# Reading the interface of a minibinder for a Coat F domain protein

The target is a Coat F domain-containing protein from Bacillota, or possibly one domain of it: MNMNMNMGGQPQNSGQPQIKDKNLKVINDQLNYESLMNKKCSQYSNYCTDPQLKSLCSEAANAHKQNFNQLKSYLESHQ

The starting binder is a 77-residue minibinder: MTLKEQLKELIELFKEVVKKSEVVNKTIAKGILKRIKDTKNAKKFDDKVAKKVIKDARILLVKLKEEAEYDKKLKNN

Here is the predicted structure of the unmutated complex.
Amino acid sequence: MNMNMNMGGQPQNSGQPQIKDKNLKVINDQLNYESLMNKKCSQYSNYCTDPQLKSLCSEAANAHKQNFNQLKSYLESHQ
Amino acid sequence: MTLKEQLKELIELFKEVVKKSEVVNKTIAKGILKRIKDTKNAKKFDDKVAKKVIKDARILLVKLKEEAEYDKKLKNN
């Protein structure tokens, strides 16, 4: 599933609209995916002995961690 | 097989991964493909570097194929 969610930089605000049930499921599925990919890409980096491949995998892991944190912040600010 | 022949084989295998991947796997596969190409085509070919890249690329190919199966399950849910 290609979940194209742009969740960057939203401020937390207790007055934000309630997330609909359908969108909540999509967000939670995306959170699980980002967590899994962070762990997998971290493992890929550990398998690598070539420094450039290792860095590529570490950067991918970090991108998934940032995506998870941003999406989690969005979810928390809209609950 | 020579090191350059192994790199050429991996280039073709990773081109196929890039073609079939739609999501995050496509981005990482393109990065790996670039590293393999740069290693094969380096002005000063370094056997030690090539051996590391080949070993790593073979491991990553297996892992990316496993992720393609996982991504297929997500699309079917």
């Amino acid at each position: 599933m290609n979940m194209n969610m742009n969740m960057g930089g939203q401020p937390q605000n207790s007055g934000q609209p309630q997330i609909k049930d359908k969108n909540l499921k999509v967000i939670n599925d995306q959170l699980n995916y980002e967590s899994l990919m962070n762990k997998k890409c971290s493992q890929y980096s550990n398998y690598c002995t070539d420094p450039q491949l290792k860095s590529l995998c570490s950067e991918a892991a970090n991108a998934h961690k940032q995506n998870f944190n941003q999406l989690k912040s969005y979810l928390e600010s809209h609950q | 097989m020579t090191l350059k022949e192994q790199l050429k084989e991996l280039i073709e295998l990773f081109k196929e991964v890039v073609k079939k991947s739609e999501v995050v796997n496509k981005t990482i596969a393109k990065g790996i493909l670039k590293r393999i190409k740069d290693t094969k085509n380096a002005k000063k070919f370094d056997d030690k570097v090539a051996k590391k890249v080949i070993k790593d690329a073979r491991i990553l190919l297996v892992k990316l194929k496993e992720e393609a199966e996982y991504d297929k399950k997500l699309k079917n849910n």

The target site is mostly helical, running from Asp29 and Tyr33 past Met37, Lys40, Tyr44 and Tyr47, through a loop at Cys48, Thr49 and Asp50, and on from Gln52 to Asn67. The binder faces it with its second and third helices.

All structures and binding outcomes here come from computation, not measurement. Each design is made from, and compared with, the reference: the best design so far, initially the starting binder.

## The third helix and the target surface around Cys48

Binder Leu60 touches target Tyr44, Cys48 and Cys57, while binder Glu67 meets target Lys40 and hydrogen-bonds to Tyr44. What does L60F/E67R do to affinity?

It lowers predicted affinity. Phe60 keeps only Tyr44, and Arg67 brings a positive charge near Lys40. Poor fit, repulsion or both could be responsible.

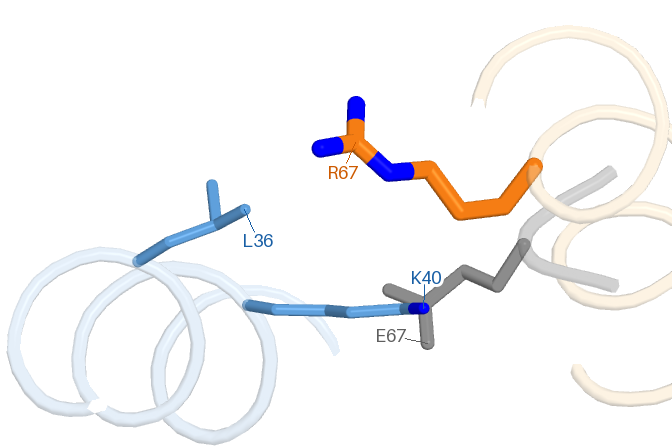
E67R near target Leu36 and Lys40, with the old binder overlaid on the new pose, the old side chain gray, the new one orange and target residues blue. Only one of the repeated predictions is pictured each time, with dashes for its possible hydrogen bonds; only those that persist from model to model count as bonds in the text.

Binder Asp56 touches target Cys48 and Leu53 and hydrogen-bonds to Thr49 and to the backbone of Thr49 and Asp50. What is the effect of D56Y on binding?

Strongly negative, in the prediction. The binder cannot be placed reliably, so its new contacts are unknown. A bulky ring probably cannot reproduce the small carboxylate's grip on the loop.

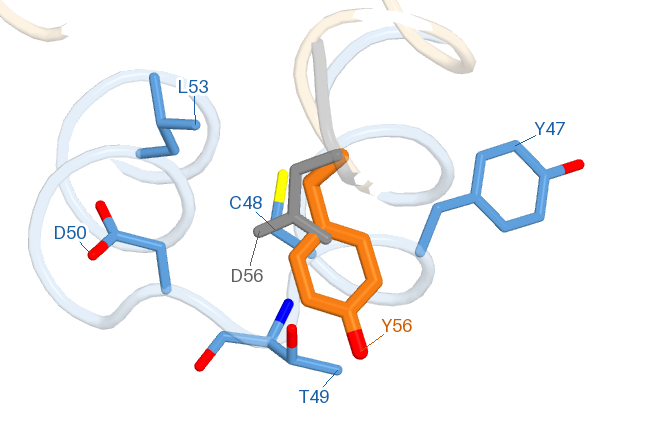
D56Y overlaid on the earlier pose, beside target Cys48, Thr49 and Asp50.

Does D56P, replacing the same loop-binding aspartate, help, hurt or make no difference?

It hurts predicted binding badly. Pro56 still touches target Cys48 and Leu53 but makes no hydrogen bonds to the loop, suggesting that filling the space is insufficient. Proline may also distort the binder's helix.

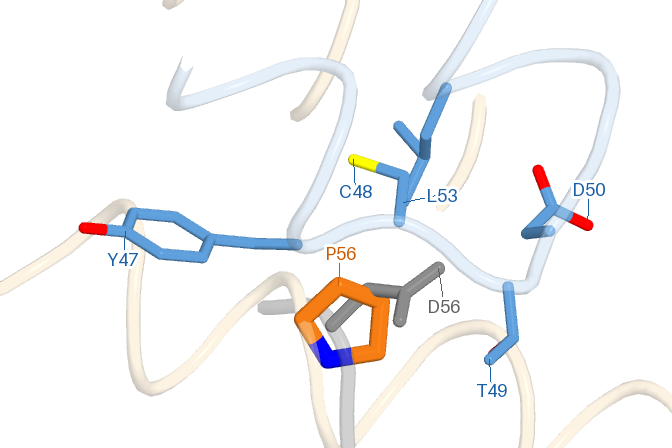
D56P with target Cys48, Thr49, Asp50 and Leu53.

Does L60A, shortening the leucine that rests against target Tyr44, Cys48 and Cys57, make a better binder?

No, a much worse one is predicted. Ala60 has no lasting target contact, and binder Ile28 loses target Leu56 and Cys57. A methyl group seems too small for this hydrophobic patch.

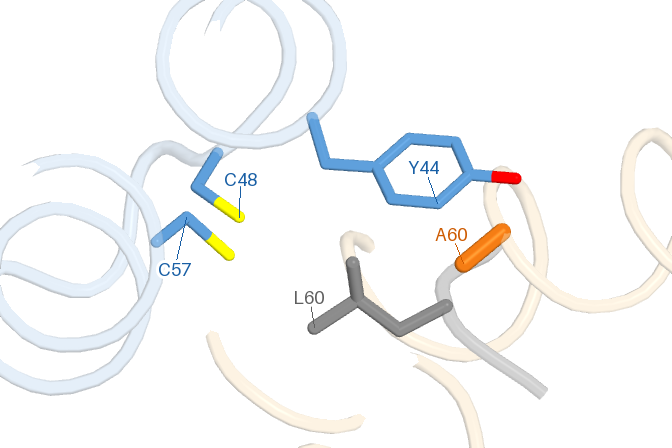
L60A facing target Tyr44, Cys48 and Cys57.

Binder Val53 lies against target Asp50, and binder Leu60 covers that hydrophobic patch. Does V53L/L60E bind more tightly or more loosely than the reference?

More loosely, as modelled. The binder's new Leu53 meets the target's Leu53, while Glu60 retains only target Cys57. A charge in nonpolar surroundings is a plausible cost, though neither substitution is tested alone.

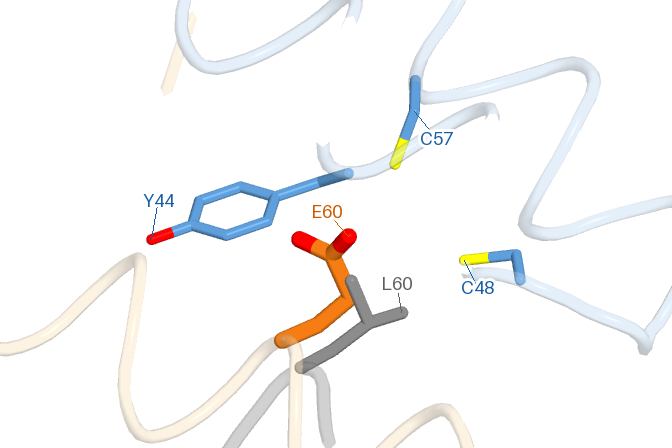
L60E beside target Tyr44, Cys48 and Cys57.

## Along the target's tyrosines and back to its loop

Binder Lys63 lies across target Tyr44 and Tyr47. What does K63Y do to affinity?

It lowers computed affinity. Tyr63 keeps both neighbors and adds a hydrogen bond to Tyr47, but binder Glu67 loses its bond to target Tyr44, and binder Ile28 loses target Leu56 and Cys57. These losses may outweigh the local gain.

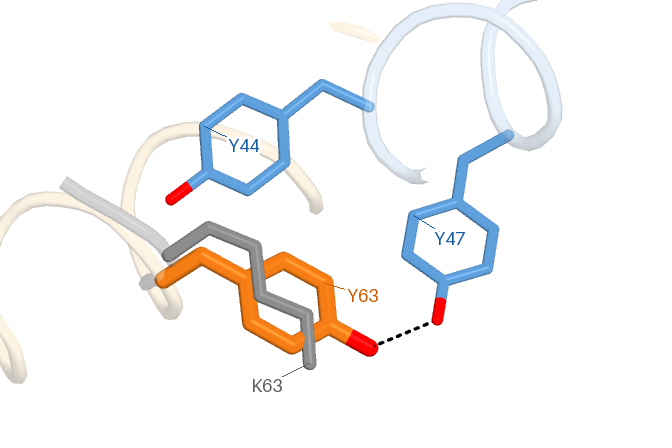
K63Y against target Tyr44 and Tyr47.

Binder Leu74 has no persistent contact with the target. What effect does L74F have on binding?

A neutral one is predicted, and the substitution is not kept. Phe74 reaches target Asp29 and Tyr33, but these contacts at the edge of the site apparently add little.

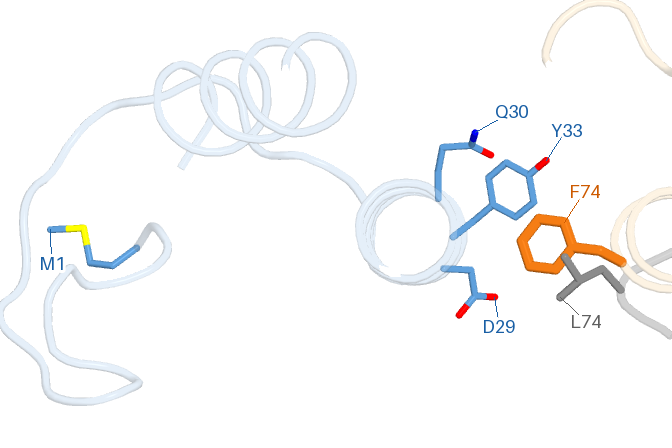
L74F near target Asp29, Gln30 and Tyr33.

Binder Val53 touches target Asp50, and binder Asp56 hydrogen-bonds to the same loop. Is V53K/D56V helpful, harmful or neutral?

Very harmful to predicted binding, with no dependable bound arrangement. Losing the aspartate's hydrogen bonds would fit the other results at position 56, although Lys53 may contribute.

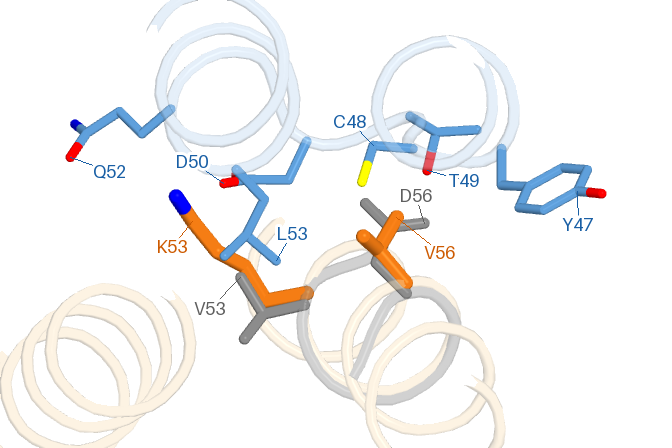
V53K/D56V overlaid on the earlier pose, near target Thr49, Asp50 and Leu53.

Does K63L, replacing the lysine that spans target Tyr44 and Tyr47, improve the binder?

No, it is predicted to be worse. Leu63 touches both rings, yet binder Glu67 again loses its hydrogen bond to target Tyr44. The long, flexible lysine may help keep this neighboring interaction in place.

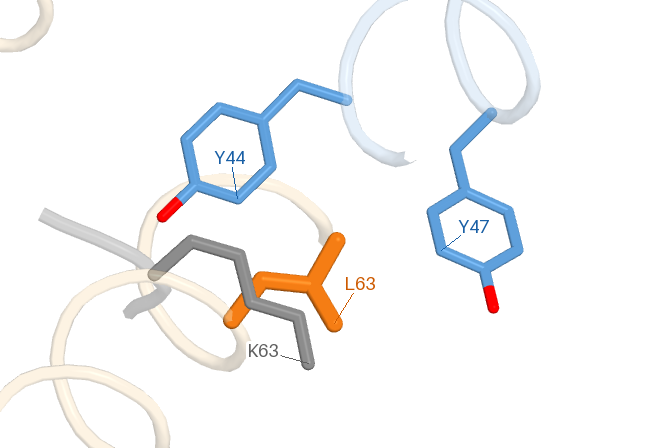
K63L beside target Tyr44 and Tyr47.

Binder Glu67 rests against target Lys40 and hydrogen-bonds to Tyr44. Does the E67D design bind more tightly or more loosely?

More tightly, by prediction, and it becomes the reference. Asp67 keeps the hydrogen bond, forms a salt bridge with target Lys40 and nestles against Met37 and Tyr44. Binder Tyr70 and Asp71 also engage target Tyr33. The shorter acid probably positions its charge better and lets this end of the helix settle closer.

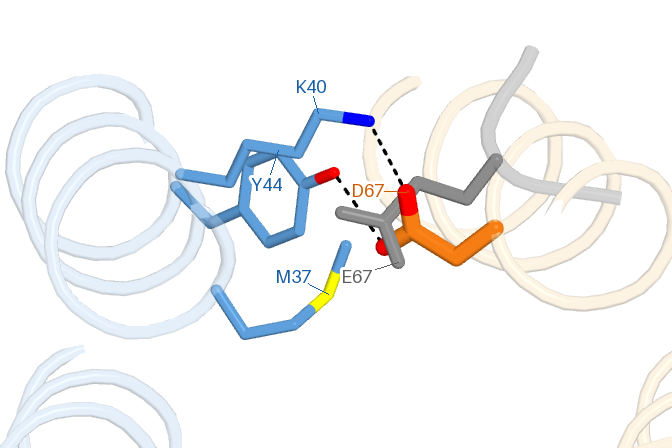
E67D among target Met37, Lys40 and Tyr44.

Binder Val53 still touches target Asp50, while binder Asp67 now engages target Met37, Lys40 and Tyr44. What does V53W/D67W do to affinity?

It sharply lowers predicted affinity. Trp53 stays against Asp50, but Trp67 keeps only Met37. The missing salt bridge and hydrogen bond are likely costs, though either large ring could interfere.

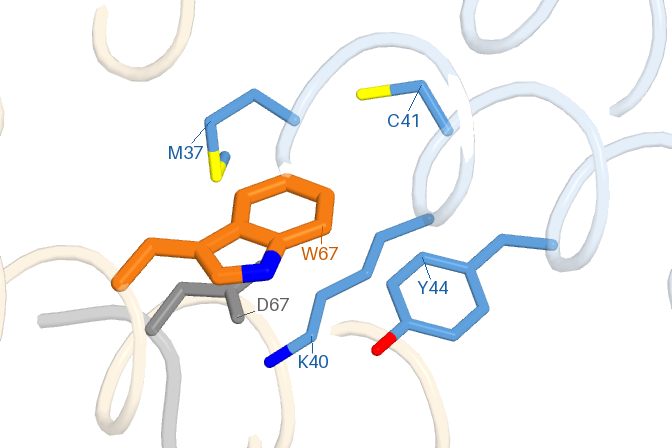
D67W with target Met37, Lys40, Cys41 and Tyr44.

Binder Val49 only grazes target Asp50, and in this reference binder Lys63 leans on target Tyr44. What is the effect of V49Y/K63T?

Strongly negative for computed binding. Tyr49 hydrogen-bonds to Asp50 and Thr63 retains Tyr44, but binder Ile59 loses target Tyr47, and binder Asp67 loses its packing against target Met37 and Tyr44. Replacing Lys63 may again unsettle its neighbors, although the pair obscures each substitution's share.

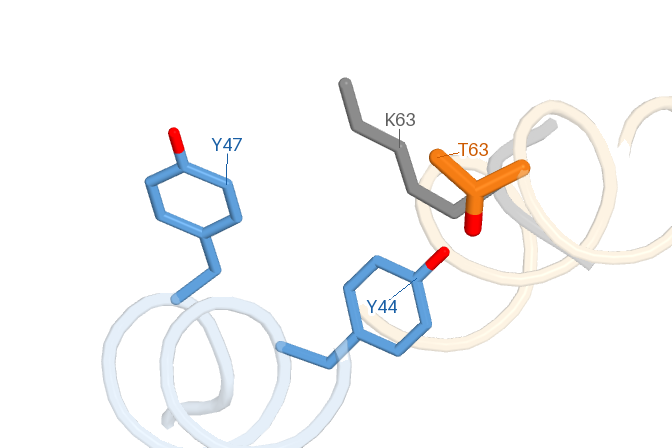
K63T near target Tyr44 and Tyr47.

## Across both binder helices

Binder Asn25 lightly brushes target Tyr33, Met37 and His64, and binder Ile59 sits against target Tyr47. Does N25S/I59K help, hurt or do neither?

It hurts modelled binding. Ser25 brushes only Tyr33, Lys59 keeps Tyr47, and binder Asp67 loses its packing against target Tyr44. These modest changes reveal no clear cause.

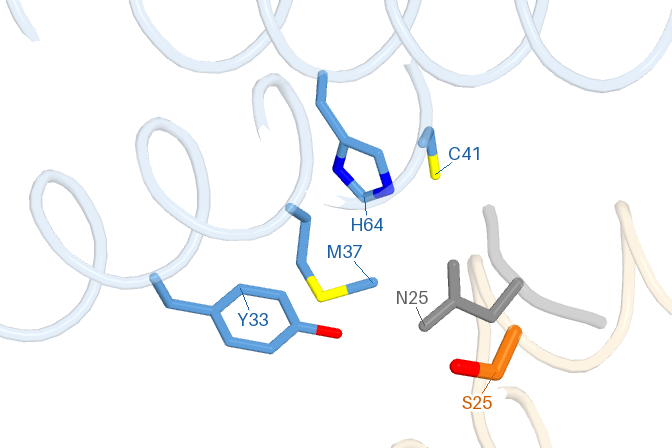
N25S near target Tyr33, Met37 and His64.

With Asp67 now in the binder and Lys63 resting on target Tyr44, does K63L make a better binder?

No, the prediction is again worse. Leu63 touches target Lys40 and Tyr44, and binder Glu66 gains a salt bridge to Lys40, but Asp67 loses both its salt bridge and its hydrogen bond. This strengthens the inference that Lys63 supports the acid at position 67.

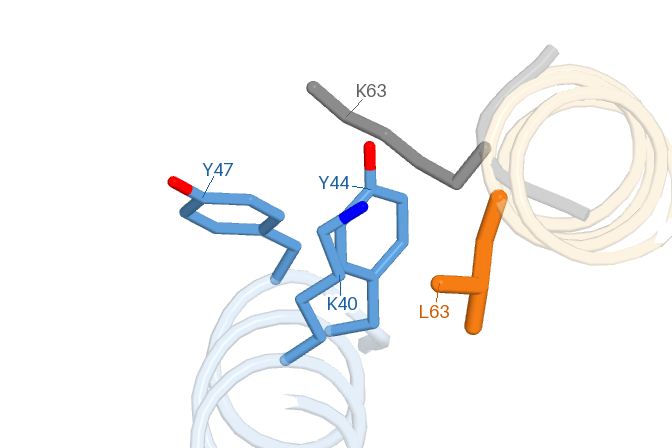
K63L with target Lys40, Tyr44 and Tyr47.

Binder Lys52 skims target Thr49 and Asp50, and binder Val53 contacts Asp50. Does K52N/V53E bind more tightly or more loosely than the reference?

More tightly, as computed, so both substitutions join E67D in the new reference. Asn52 only skims Thr49, and Glu53 lies against the like-charged Asp50, so the local contacts do not explain the gain. Distant changes might contribute: binder Glu22 hydrogen-bonds to target Tyr33 in place of binder Asp71, and binder Leu74 reaches target Asp29.

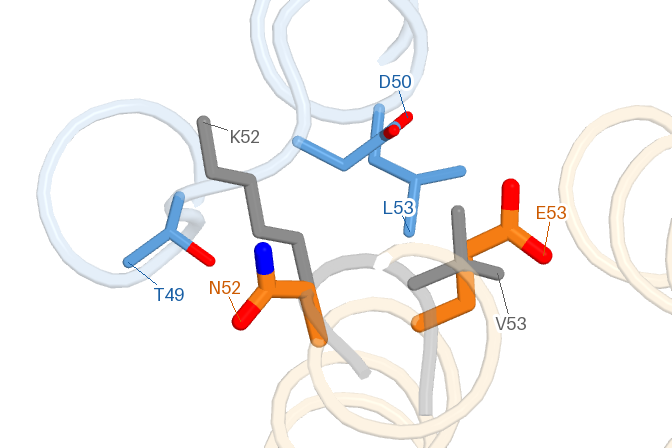
K52N/V53E beside target Thr49, Asp50 and Leu53.

Binder Asn25 now hydrogen-bonds to target His64, and binder Asp71 touches target Tyr33. What does N25D/D71E do to affinity?

It greatly lowers expected affinity. Asp25 keeps the His64 bond and meets target Met37, while Glu71 moves to target Leu36. The binder shifts, separating its Glu22 from target Tyr33 and its Val24 from target Ala60. That rearrangement may be the cost, and either substitution could drive it.

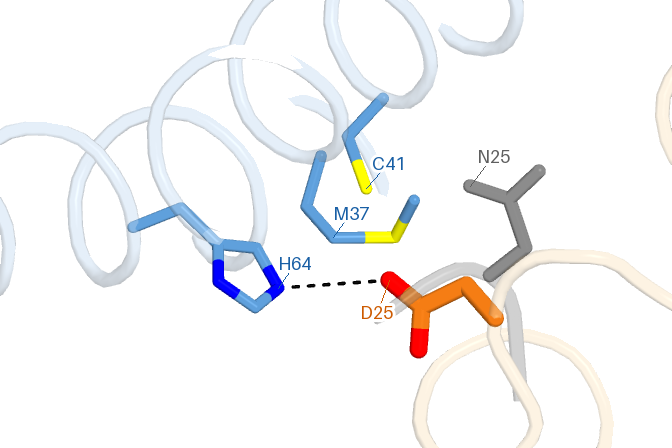
N25D near target Met37, Cys41 and His64, with the old binder overlaid on the new pose.

Binder Ile32 presses against target Leu53. What effect does I32M have on binding?

A strongly negative one is predicted, and the complex is too uncertain to assign contacts. Methionine is also hydrophobic, so isoleucine's compact, branched shape may be what matters.

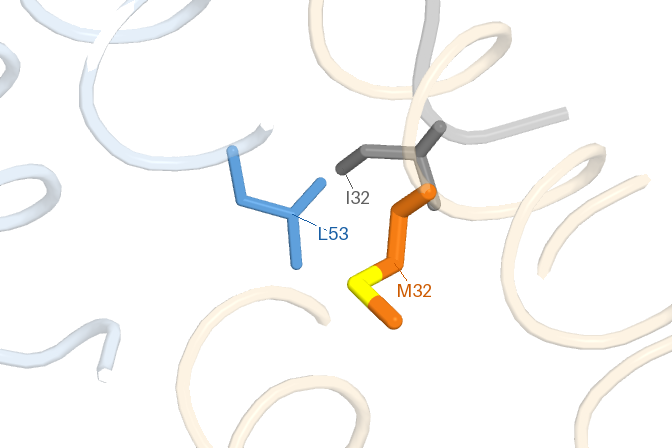
I32M beside target Leu53.

Binder Glu53 lies against target Asp50, and binder Asp71 against target Tyr33. Is E53V/D71H helpful, harmful or neutral?

Neutral in the prediction, so the reference stays. Val53 and His71 keep the same partners, and binder Asn52 and Asp56 gain packing against target Thr49. Glu53 seems dispensable, unless the two substitutions offset each other.

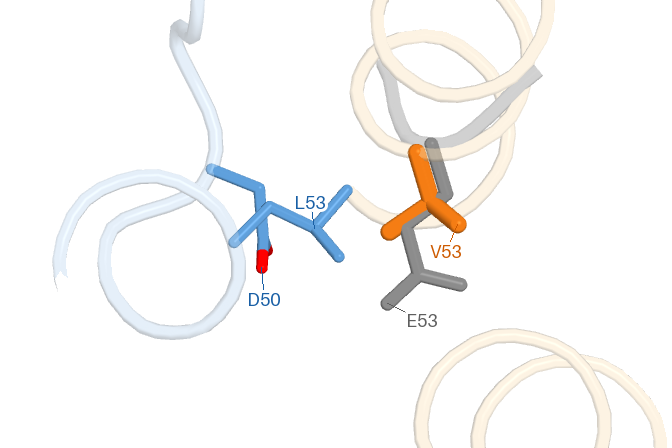
E53V near target Asp50 and Leu53.

Binder Gly31 makes only glancing contact with target Leu56, as does binder Glu66 with target Lys40. Does G31L/E66M improve the binder?

No, it is predicted to be far worse, with no trustworthy placement on the target. Leucine might crowd the space that glycine leaves, or removing an acid near Lys40 might matter; this design cannot distinguish the two.

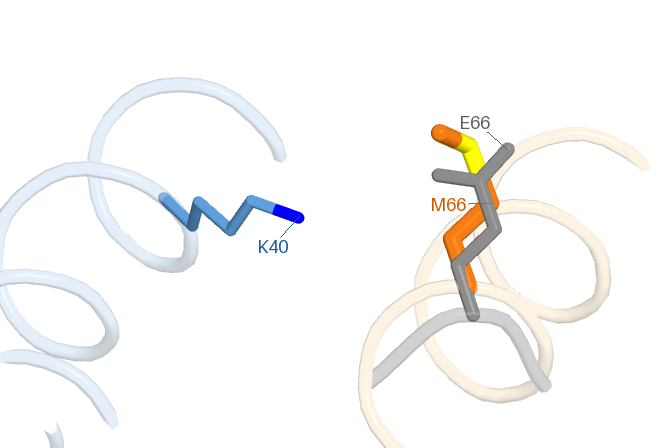
E66M overlaid on the earlier pose, near target Lys40.

## The whole interface

The best design overall is K52N/V53E/E67D, which has a confidently modelled interface and is predicted to bind far better than the start: MTLKEQLKELIELFKEVVKKSEVVNKTIAKGILKRIKDTKNAKKFDDKVAKNEIKDARILLVKLKEDAEYDKKLKNN

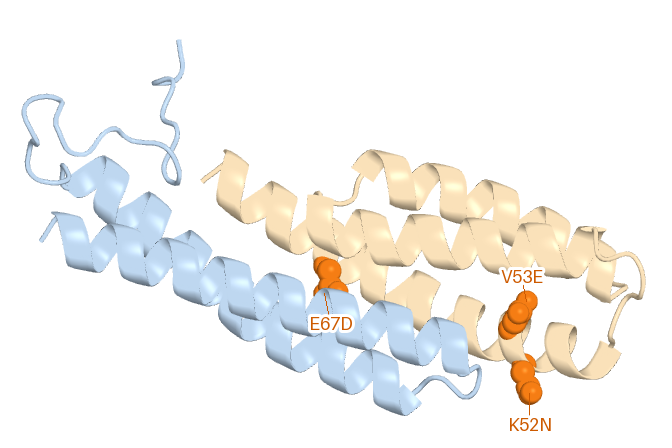
The final complex, with the target pale blue, the binder pale orange and side chains that differ from the start as orange spheres.

The predictions favor two short acids on the binder: Asp56, hydrogen-bonded to the target loop at Thr49 and Asp50, and Asp67, paired with target Lys40 and Tyr44. They also favor well-fitted aliphatic side chains, with binder Leu60 against target Tyr44, Cys48 and Cys57, and binder Ile32 against target Leu53. Binder Lys63, beside target Tyr44, is preferred to every replacement tried.

Binder Val24, Asn25 and Ile28 extend the modelled interface along the target helix from Cys57 to His64, and binder Glu22, Tyr70, Asp71 and Leu74 surround target Tyr33, though their individual worth is less certain. Asn52 and Glu53 are favored as a pair, with neither credited alone.

The predictions argue against replacing binder Asp56 or Lys63, shrinking Leu60 or exchanging Ile32 for methionine. Paired substitutions also caution against charge or bulk at binder position 60, and a positive or bulky residue at 67. An added contact counts for little in these designs when established ones are lost along with it.